A small protein binding at this site faced a mixed chemical problem: it had to cover an exposed tryptophan, satisfy the hydrogen-bonding groups of short strands, and accommodate both acidic and basic side chains. The target was a bacterial DUF2442 domain-containing protein, and the binder was a 63-residue minibinder.

Target sequence: MKRPRLAAVEPLPNYQLKMTFINGCIMTVDKGEAIFAKPGLAPLRDPAAFAKVRLTNSIGWTIEWADFDIQIGADTLWLEALLQTSTDENTRTFIAWRLRNGLSLADAARALDMTTRTMSAYGTGARPVPYHIALACKGWEVENR

Starting binder: MKKKYKDFMSEKHFKKLKELAKKNPEAKKLVKIMETSKDSETRYDAYRKLRRIRRDFFDPYLG

Structure prediction before any mutation:
């Protein structure tokens, strides 16, 4: 999905979110590790606070916890969910690289001198990520420190 | 001009990004894109980059 947008978000037990994307994909993401590791998410450690998640609006670009000014992009959630369900090491390296560096599909394509079509296929798992692409992601981070 | 930032963020959030733009030339460019671009996807991509910069300069508000 090029520009992920949400049709719905639902809190689940144990700091999980059920997400329905506008293309009909339904995915679950675990936010627990981030909530306990990141000071900016500390208010969400309270399950009652976490449960108050909503879409910012019907357009679906972002979710929010308005009482705490916490907002997360649907694009970030899409990649996090793909990462948490991916078992392929090279694909995991590619997705994690995009997440850590805040890279859009277009940014990733530009960074590796490849097409957005190829980057999209890698991200969704429609095309296997070759080892040399996973290595290029890591090399890019070394050069862009 | 319409308040296009409301597609993805609150006014409170946008004011914080404008304060960052006073101190950070990259953020200034990205805020200008968010205010002037006709393309919603281009504005959202600028917002994604601002979230990254904001993590580096403000207490983390996480995406």
């Amino acid at each position: 999905m090029k520009r992920p947008r949400l049709a719905a978000v639902e809190p689940l037990p144990n700091y999980q979110l059920k997400m329905t994307f506008i293309n009909g994909c339904i995915m679950t993401v675990d936010k627990g590790e981030a909530i306990f590791a990141k000071p900016g998410l500390a208010p969400l450690r309270d399950p009652a606070a976490f449960a108050k998640v909503r879409l910012t609006n019907s357009i679906g670009w972002t979710i929010e916890w308005a009482d705490f000014d916490i907002q997360i992009g649907a694009d970030t959630l899409w990649l996090e969910a793909l990462l948490q369900t991916s078992t392929d090491e090279n694909t995991r390296t590619f997705i994690a690289w995009r997440l850590r560096n805040g890279l859009s599909l277009a940014d990733a394509a530009r960074a590796l001198d490849m097409t957005t079509r190829t980057m999209s296929a890698y991200g969704t798992g429609a095309r296997p990520v070759p080892y040399h692409i996973a290595l290029a992601c890591k090399g890019w981070e070394v050069e862009n420190r | 001009m319409k308040k296009k930032y409301k597609d993805f963020m609150s006014e409170k959030h946008f004011k914080k990004l404008k304060e960052l733009a006073k101190k950070n030339p990259e953020a200034k460019k990205l805020v200008k894109i968010m205010e002037t671009s006709k393309d919603s996807e281009t504005r959202y991509d600028a917002y994604r980059k601002l979230r990254r910069i904001r993590r580096d300069f403000f207490d983390p508000y996480l995406g």

All structures and binding effects here were model predictions, and experiments might show something different.

At the start, the binder's first helix lay along the target's Asn57, Ile59, Trp61 and Thr62, and its second helix met the target's Asp69 and Gln71. Its fourth helix brought charged side chains to the target's Arg3 and Asp75. Each variant was built on the best design so far, which we will call the parent.

## Variant 1

With His13Leu+Arg48Asn, predicted binding deteriorated versus the parent. The binder's His13 had rested against the target's Gln71, while its Arg48 had formed a salt bridge with the target's Asp75 and lain against Ser104. Asparagine is shorter than arginine and uncharged, so it could not reproduce that bridge. No reliable pose emerged, however, and neither replacement could be singled out.

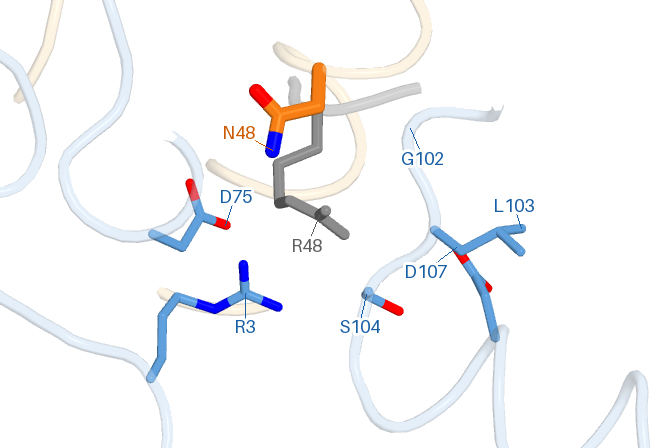
Binder Arg48Asn near target Asp75, Ser104 and Asp107, with the old side chain gray, the new one orange and the target's residues blue. In every panel, a dashed line is a polar contact in that particular model; some don't hold up in repeat predictions, and the text doesn't count them.

## Variant 2

In this binder, Phe8Trp+Arg51Gln reduced predicted binding. The binder's Phe8 had packed against the target's Trp61 and made a backbone hydrogen bond to Thr62, and its Arg51 had paired with the target's Asp75. A bulkier ring or the missing charge could have been responsible, but the model again could not place the binder with confidence.

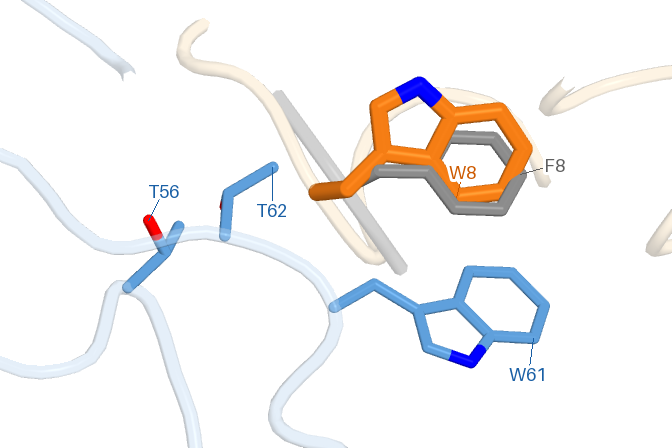
Binder Phe8Trp beside target Thr56, Trp61 and Thr62.

## Variant 3

The His13Met+Pro60Gly variant's predicted grip on the target was far tighter than before, and it became the parent. The binder's Met13 reached the target's Asp69 as well as Gln71. Gly60, like the proline before it, only grazed the target, but the neighbouring binder Tyr61 now packed against the target's Gly40 and made backbone hydrogen bonds with Asp69 and Gln71.

Flexible glycine may have let the loop settle there, although methionine's share could not be separated out. The gain came despite a lost backbone hydrogen bond between the binder's Asp7 and the target's Asn57.

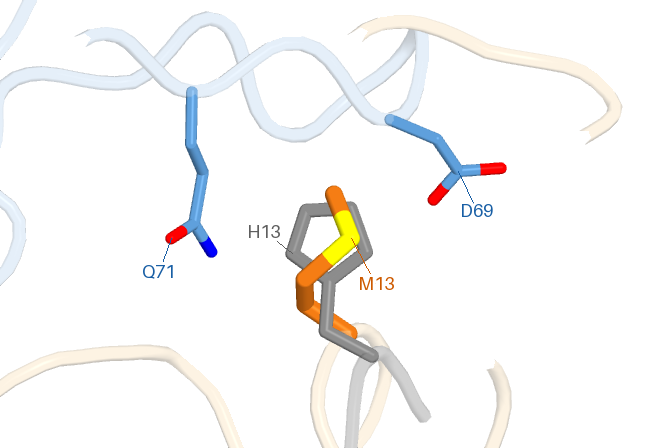
Binder His13Met beside target Asp69 and Gln71.

## Variant 4

Carrying Phe8Trp+Arg51Lys, the modelled complex appeared less stable than the parent's. The binder took a different pose, in which its Trp8 had no lasting contact with the target. Its Arg51 had engaged the target's Asp75 and Thr76, whereas Lys51 went to Asp107 and the Gly102 backbone. Keeping the positive charge had not kept the partners, though tryptophan could equally have caused the move.

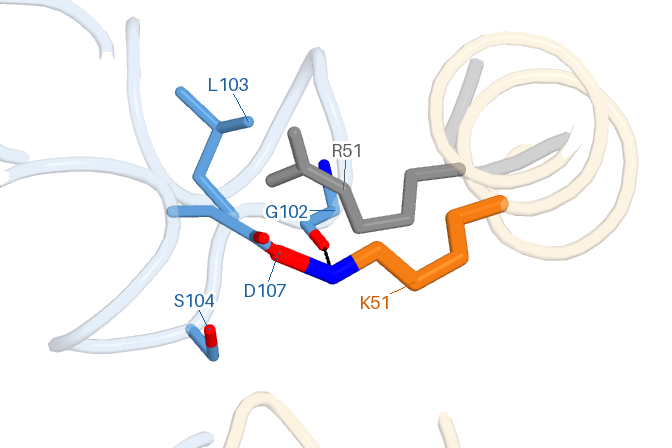
Binder Arg51Lys near target Gly102 and Asp107, with the old binder laid onto the new pose.

## Variant 5

For Arg48Ala+Gly60Leu, predicted binding went neither clearly up nor down, and the parent stayed. The binder's Arg48 had bridged the target's Asp75 and Asp107 and hydrogen-bonded to the Gly102 backbone; alanine merely brushed that region. The binder's Leu60, meanwhile, packed against the target's Asp69. Either the new packing offset a loss, or the arginine mattered less than its contacts suggested.

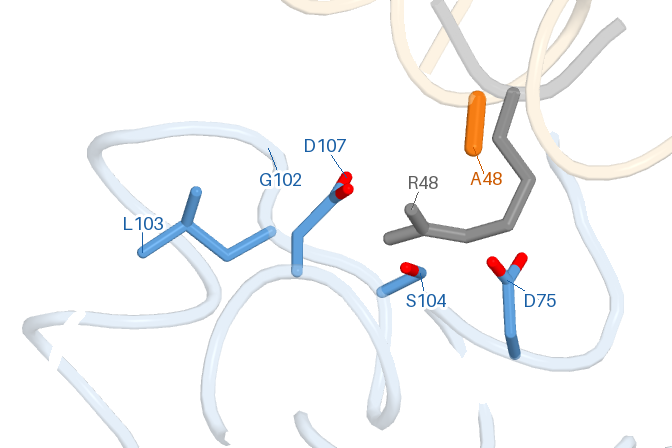
Binder Arg48Ala near target Asp75, Gly102, Ser104 and Asp107.

## Variant 6

With Lys2Leu+Gly60Lys, predicted binding deteriorated sharply versus the parent. Binder position 2 had no lasting target contact in either form, and Lys60 only skimmed the target's Gly40. The binder's Tyr61 lost its packing against the target's Lys38, Gly40 and Leu41, despite new hydrogen bonds elsewhere. A lysine near the target's Lys38 may have unsettled the loop; since leucine had been tolerated, size alone seemed an unlikely explanation.

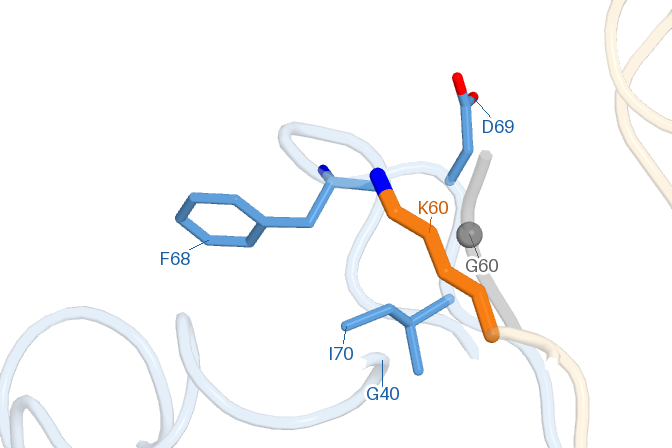
Binder Gly60Lys near target Gly40, Phe68 and Asp69.

## Variant 7

In this binder, Lys2Phe+Gly60Gln reduced predicted binding. The binder's Phe2 stayed clear of the target, and its Gln60 made a backbone hydrogen bond with the target's Gly40. But the pose shifted. Although some contacts formed, the binder's Lys6 and Phe8 lost their backbone hydrogen bonds to the target's Asn57 and Thr62, and its Met13 left the target's Asp69. The local gain apparently did not repay those losses.

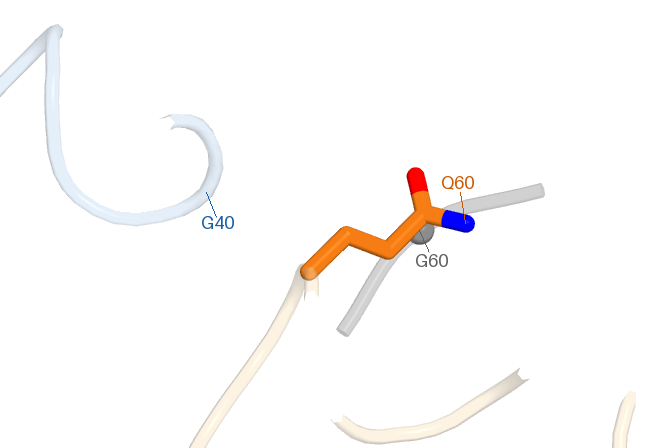
Binder Gly60Gln beside target Gly40, with the old binder laid onto the new pose.

## Variant 8

The Asp7Glu+Tyr47Trp variant's predicted grip was tighter than before, and both replacements were carried forward. The binder's Tyr47 had made only glancing contact with the target's Thr62 and Gly73; Trp47 packed against both and against the target's Trp61. The binder's Glu7 also lay against that tryptophan, where Asp7 had touched Ile59.

The broader ring and longer acid probably covered this patch more fully. The pair came out ahead even though the binder's Asp45 now sat near a like charge, the target's Asp107.

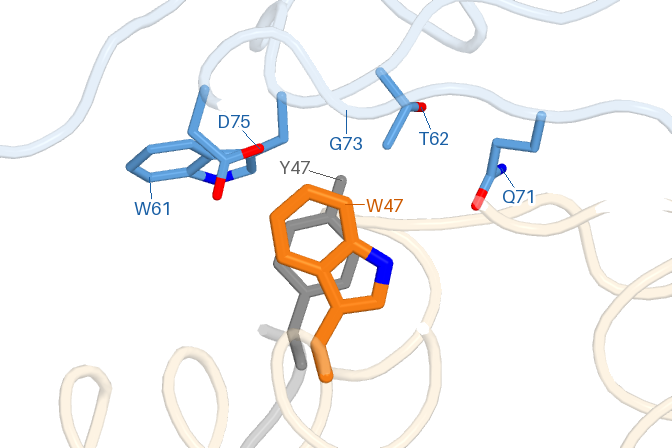
Binder Tyr47Trp beside target Trp61, Thr62 and Gly73.

## Variant 9

Carrying Arg48Lys+Gly63Phe, the modelled complex appeared much less stable than the parent's. The binder's Lys48 kept the salt bridge to the target's Asp75 but lost arginine's hydrogen bonds to the Gly102 and Leu103 backbone. Arginine's branched tip can serve several acceptors over a wider span than lysine's amine.

The binder's Phe63 found the target's Leu99 but gave up glycine's backbone bonds with Gln71 and Gly73. Its Tyr61 also lost contacts with the target's Lys38 and Gly40, so either replacement could have been costly.

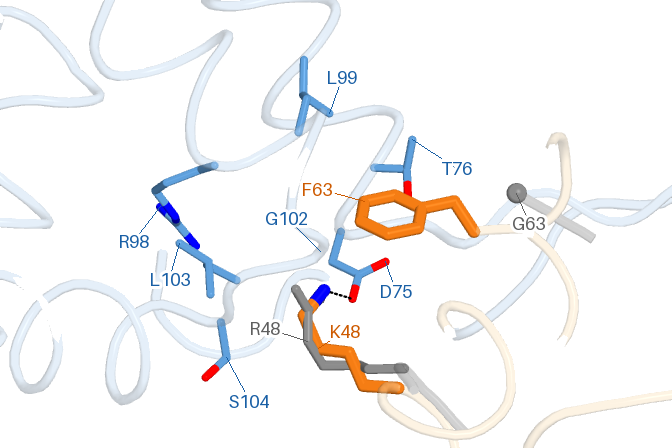
Binder Arg48Lys and Gly63Phe near target Asp75, Leu99, Gly102 and Leu103.

## Variant 10

For Lys12Ser+Arg48Lys+Gly63Phe, predicted binding pointed steeply downward. The binder's Lys12 had scarcely reached the target's Ala66, so it had little contact to lose. Adding serine did not rescue the other two replacements, and without a dependable pose the contacts could explain nothing further.

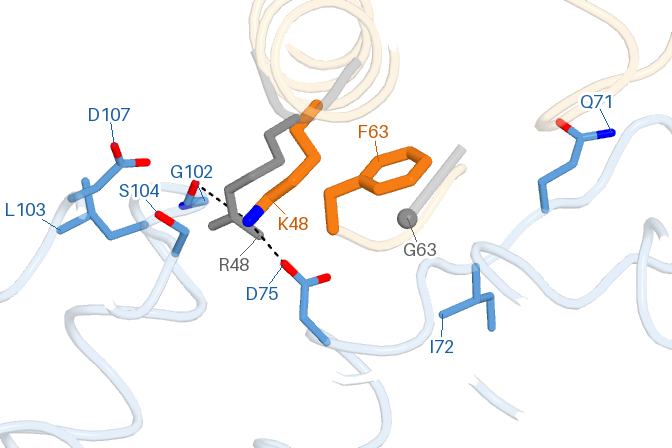
Binder Arg48Lys and Gly63Phe near target Gln71, Asp75 and Gly102.

## Variant 11

With Lys12Ser+Arg48Lys+Leu62Pro, predicted binding deteriorated greatly versus the parent. The binder's Ser12 gained a hydrogen bond to the target's Asp69, while its Pro62, like the leucine, hardly met the target. Lys48 bound the target's Asp75 and Thr76 but not the Gly102 and Leu103 backbone, and the binder's Arg51 lost its own bond to Thr76.

Lysine 48 was common to three large declines. Because alanine had been tolerated there, lysine may have disturbed the polar network rather than simply subtracted from it.

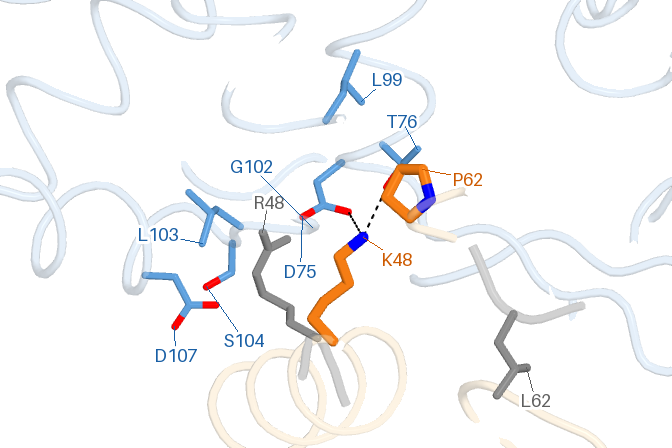
Binder Arg48Lys and Leu62Pro near target Asp75, Thr76 and Gly102.

## Variant 12

In this binder, Lys6Pro+Lys16Glu greatly reduced predicted binding. The binder's Lys6 had made a backbone hydrogen bond to the target's Asn57, and its Lys16 a salt bridge with the target's Asp69. Neither new residue held a contact, and the pose shifted. Proline restricts the backbone and lacks an amide hydrogen, while glutamate would repel Asp69, so both were plausible causes.

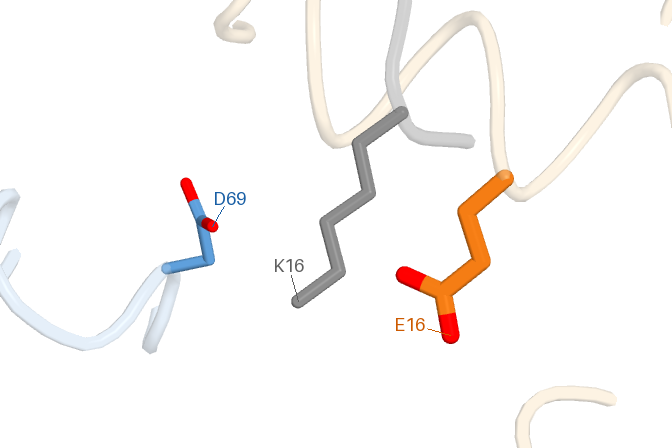
Binder Lys16Glu near target Asp69.

## Variant 13

The Lys12Ser+Leu62Pro+Gly63Phe variant's predicted grip was tighter than before, making it the new parent. The binder's Ser12 hydrogen-bonded to the target's Asp69, its Pro62 nestled against the target's Lys38 and Leu41, and its Phe63 traded backbone bonds for packing against the target's Gly102. The binder's Glu7 added contacts with the target's Asn57, Ile59 and Trp61.

Each replacement had appeared in a losing variant, always alongside Lys48. Their success with arginine retained strengthened the suspicion against that lysine, although the three may also have needed one another.

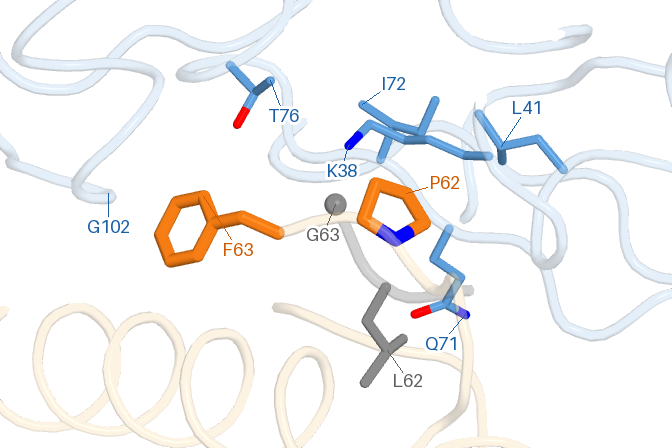
Binder Gly63Phe and Leu62Pro near target Lys38, Leu41 and Gly102.

## Variant 14

Carrying Asp59Phe+Tyr61Asp, the modelled complex appeared far less stable than the parent's. The binder's Asp59 had only brushed the target's Gly40, but its Tyr61 had packed against the target's Ile70 and hydrogen-bonded to the Asp69 and Gln71 backbone. Neither replacement kept a contact. Losing the tyrosine seemed the likelier cause, since aspartate offered no ring and brought negative charge toward an acidic stretch.

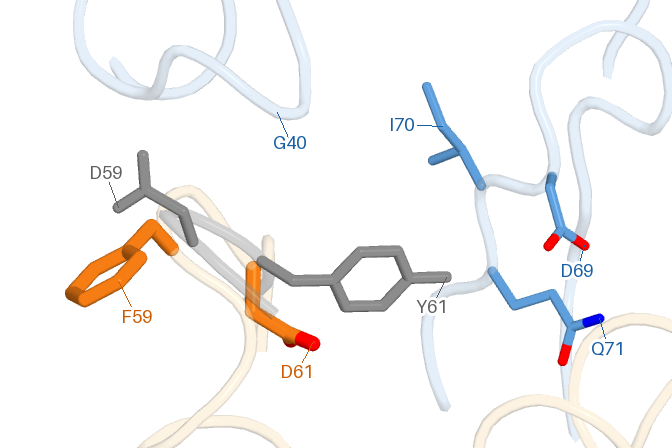
Binder Tyr61Asp and Asp59Phe near target Gly40, Asp69, Ile70 and Gln71.

## Variant 15

For Phe8Leu+Glu41Ser, predicted binding fell a long way. The binder's Leu8 preserved both of phenylalanine's contacts, with the target's Trp61 and Thr62, while its Ser41 left the target's Arg3 for Trp61. The binder's Lys6 and Glu7 lost their backbone bonds to the target's Asn57. A smaller side chain at position 8 may have seated the first helix differently, or the acid near Arg3 may have been missed.

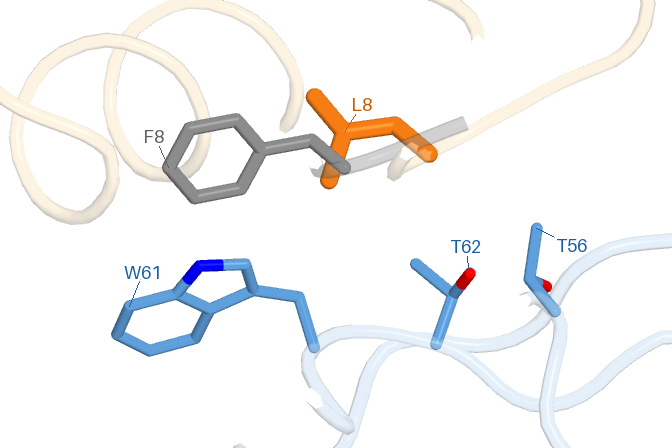
Binder Phe8Leu beside target Thr56, Trp61 and Thr62.

## Variant 16

With Trp47Tyr+Phe63Gly, predicted binding deteriorated severely versus the parent. Both positions had returned to their starting residues, and the pose shifted. The binder's Tyr47 lost the packing against the target's Trp61 and Gly73, its Gly63 no longer covered the target's Gly102, and its Glu7 came away from the target's Trp61. This suggested that at least one of the two large rings helped seat the binder.

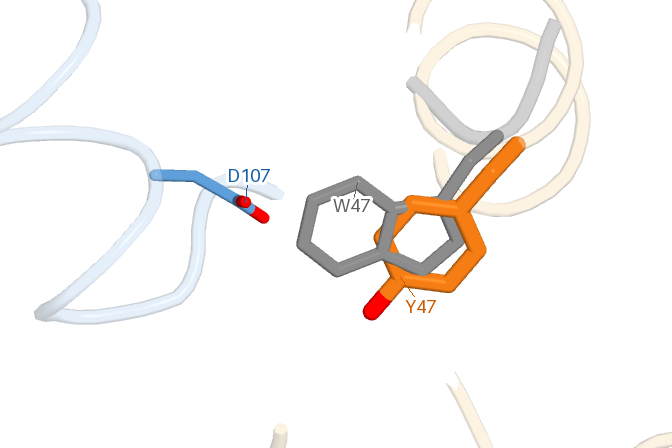
Binder Trp47Tyr near target Asp107, with the old binder laid onto the new pose.

## The overall best design

Variant 13 was the best design, with a confidently modelled interface and predicted binding far better than at the start. It carried Asp7Glu+Lys12Ser+His13Met+Tyr47Trp+Pro60Gly+Leu62Pro+Gly63Phe.

Final binder: MKKKYKEFMSESMFKKLKELAKKNPEAKKLVKIMETSKDSETRYDAWRKLRRIRRDFFDGYPF

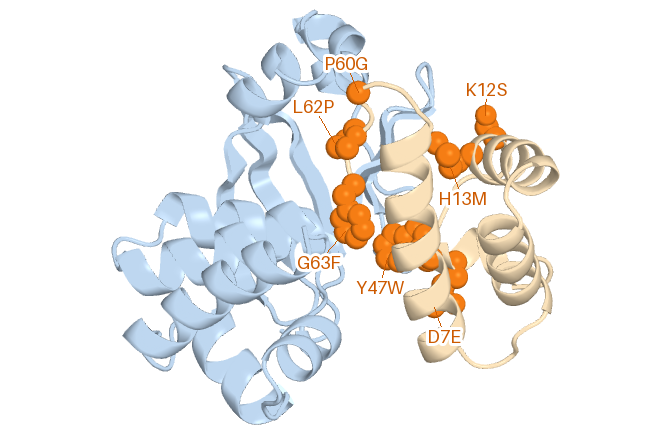
The whole final complex, with the target pale blue, the binder pale orange and side chains that differ from the start as orange spheres.

What did this target want? The predictions favored enclosing its Trp61 with the binder's Phe8, Tyr44 and Trp47 rings and the long side chain of Glu7, while preserving backbone hydrogen bonds to the target's Asn57 and Thr62. Around the target's Asp69 and Gln71, they favored a small hydrogen-bonding residue at binder position 12, flexible methionine at 13 and a positive charge at 16.

Near the target's Asp75, they favored arginines at binder positions 48 and 51, although alanine at 48 was tolerated alongside Leu60. In the binder's tail, they favored glycine at 60, tyrosine at 61 against the target's Ile70, and proline and phenylalanine at 62 and 63 for packing.

Because replacements always came in groups, the warnings were provisional. The predictions disfavored variants with lysine at binder position 48, 51 or 60, tryptophan or leucine at 8, proline at 6, serine at 41, or an acid at 16 or 61, close to the target's Asp69.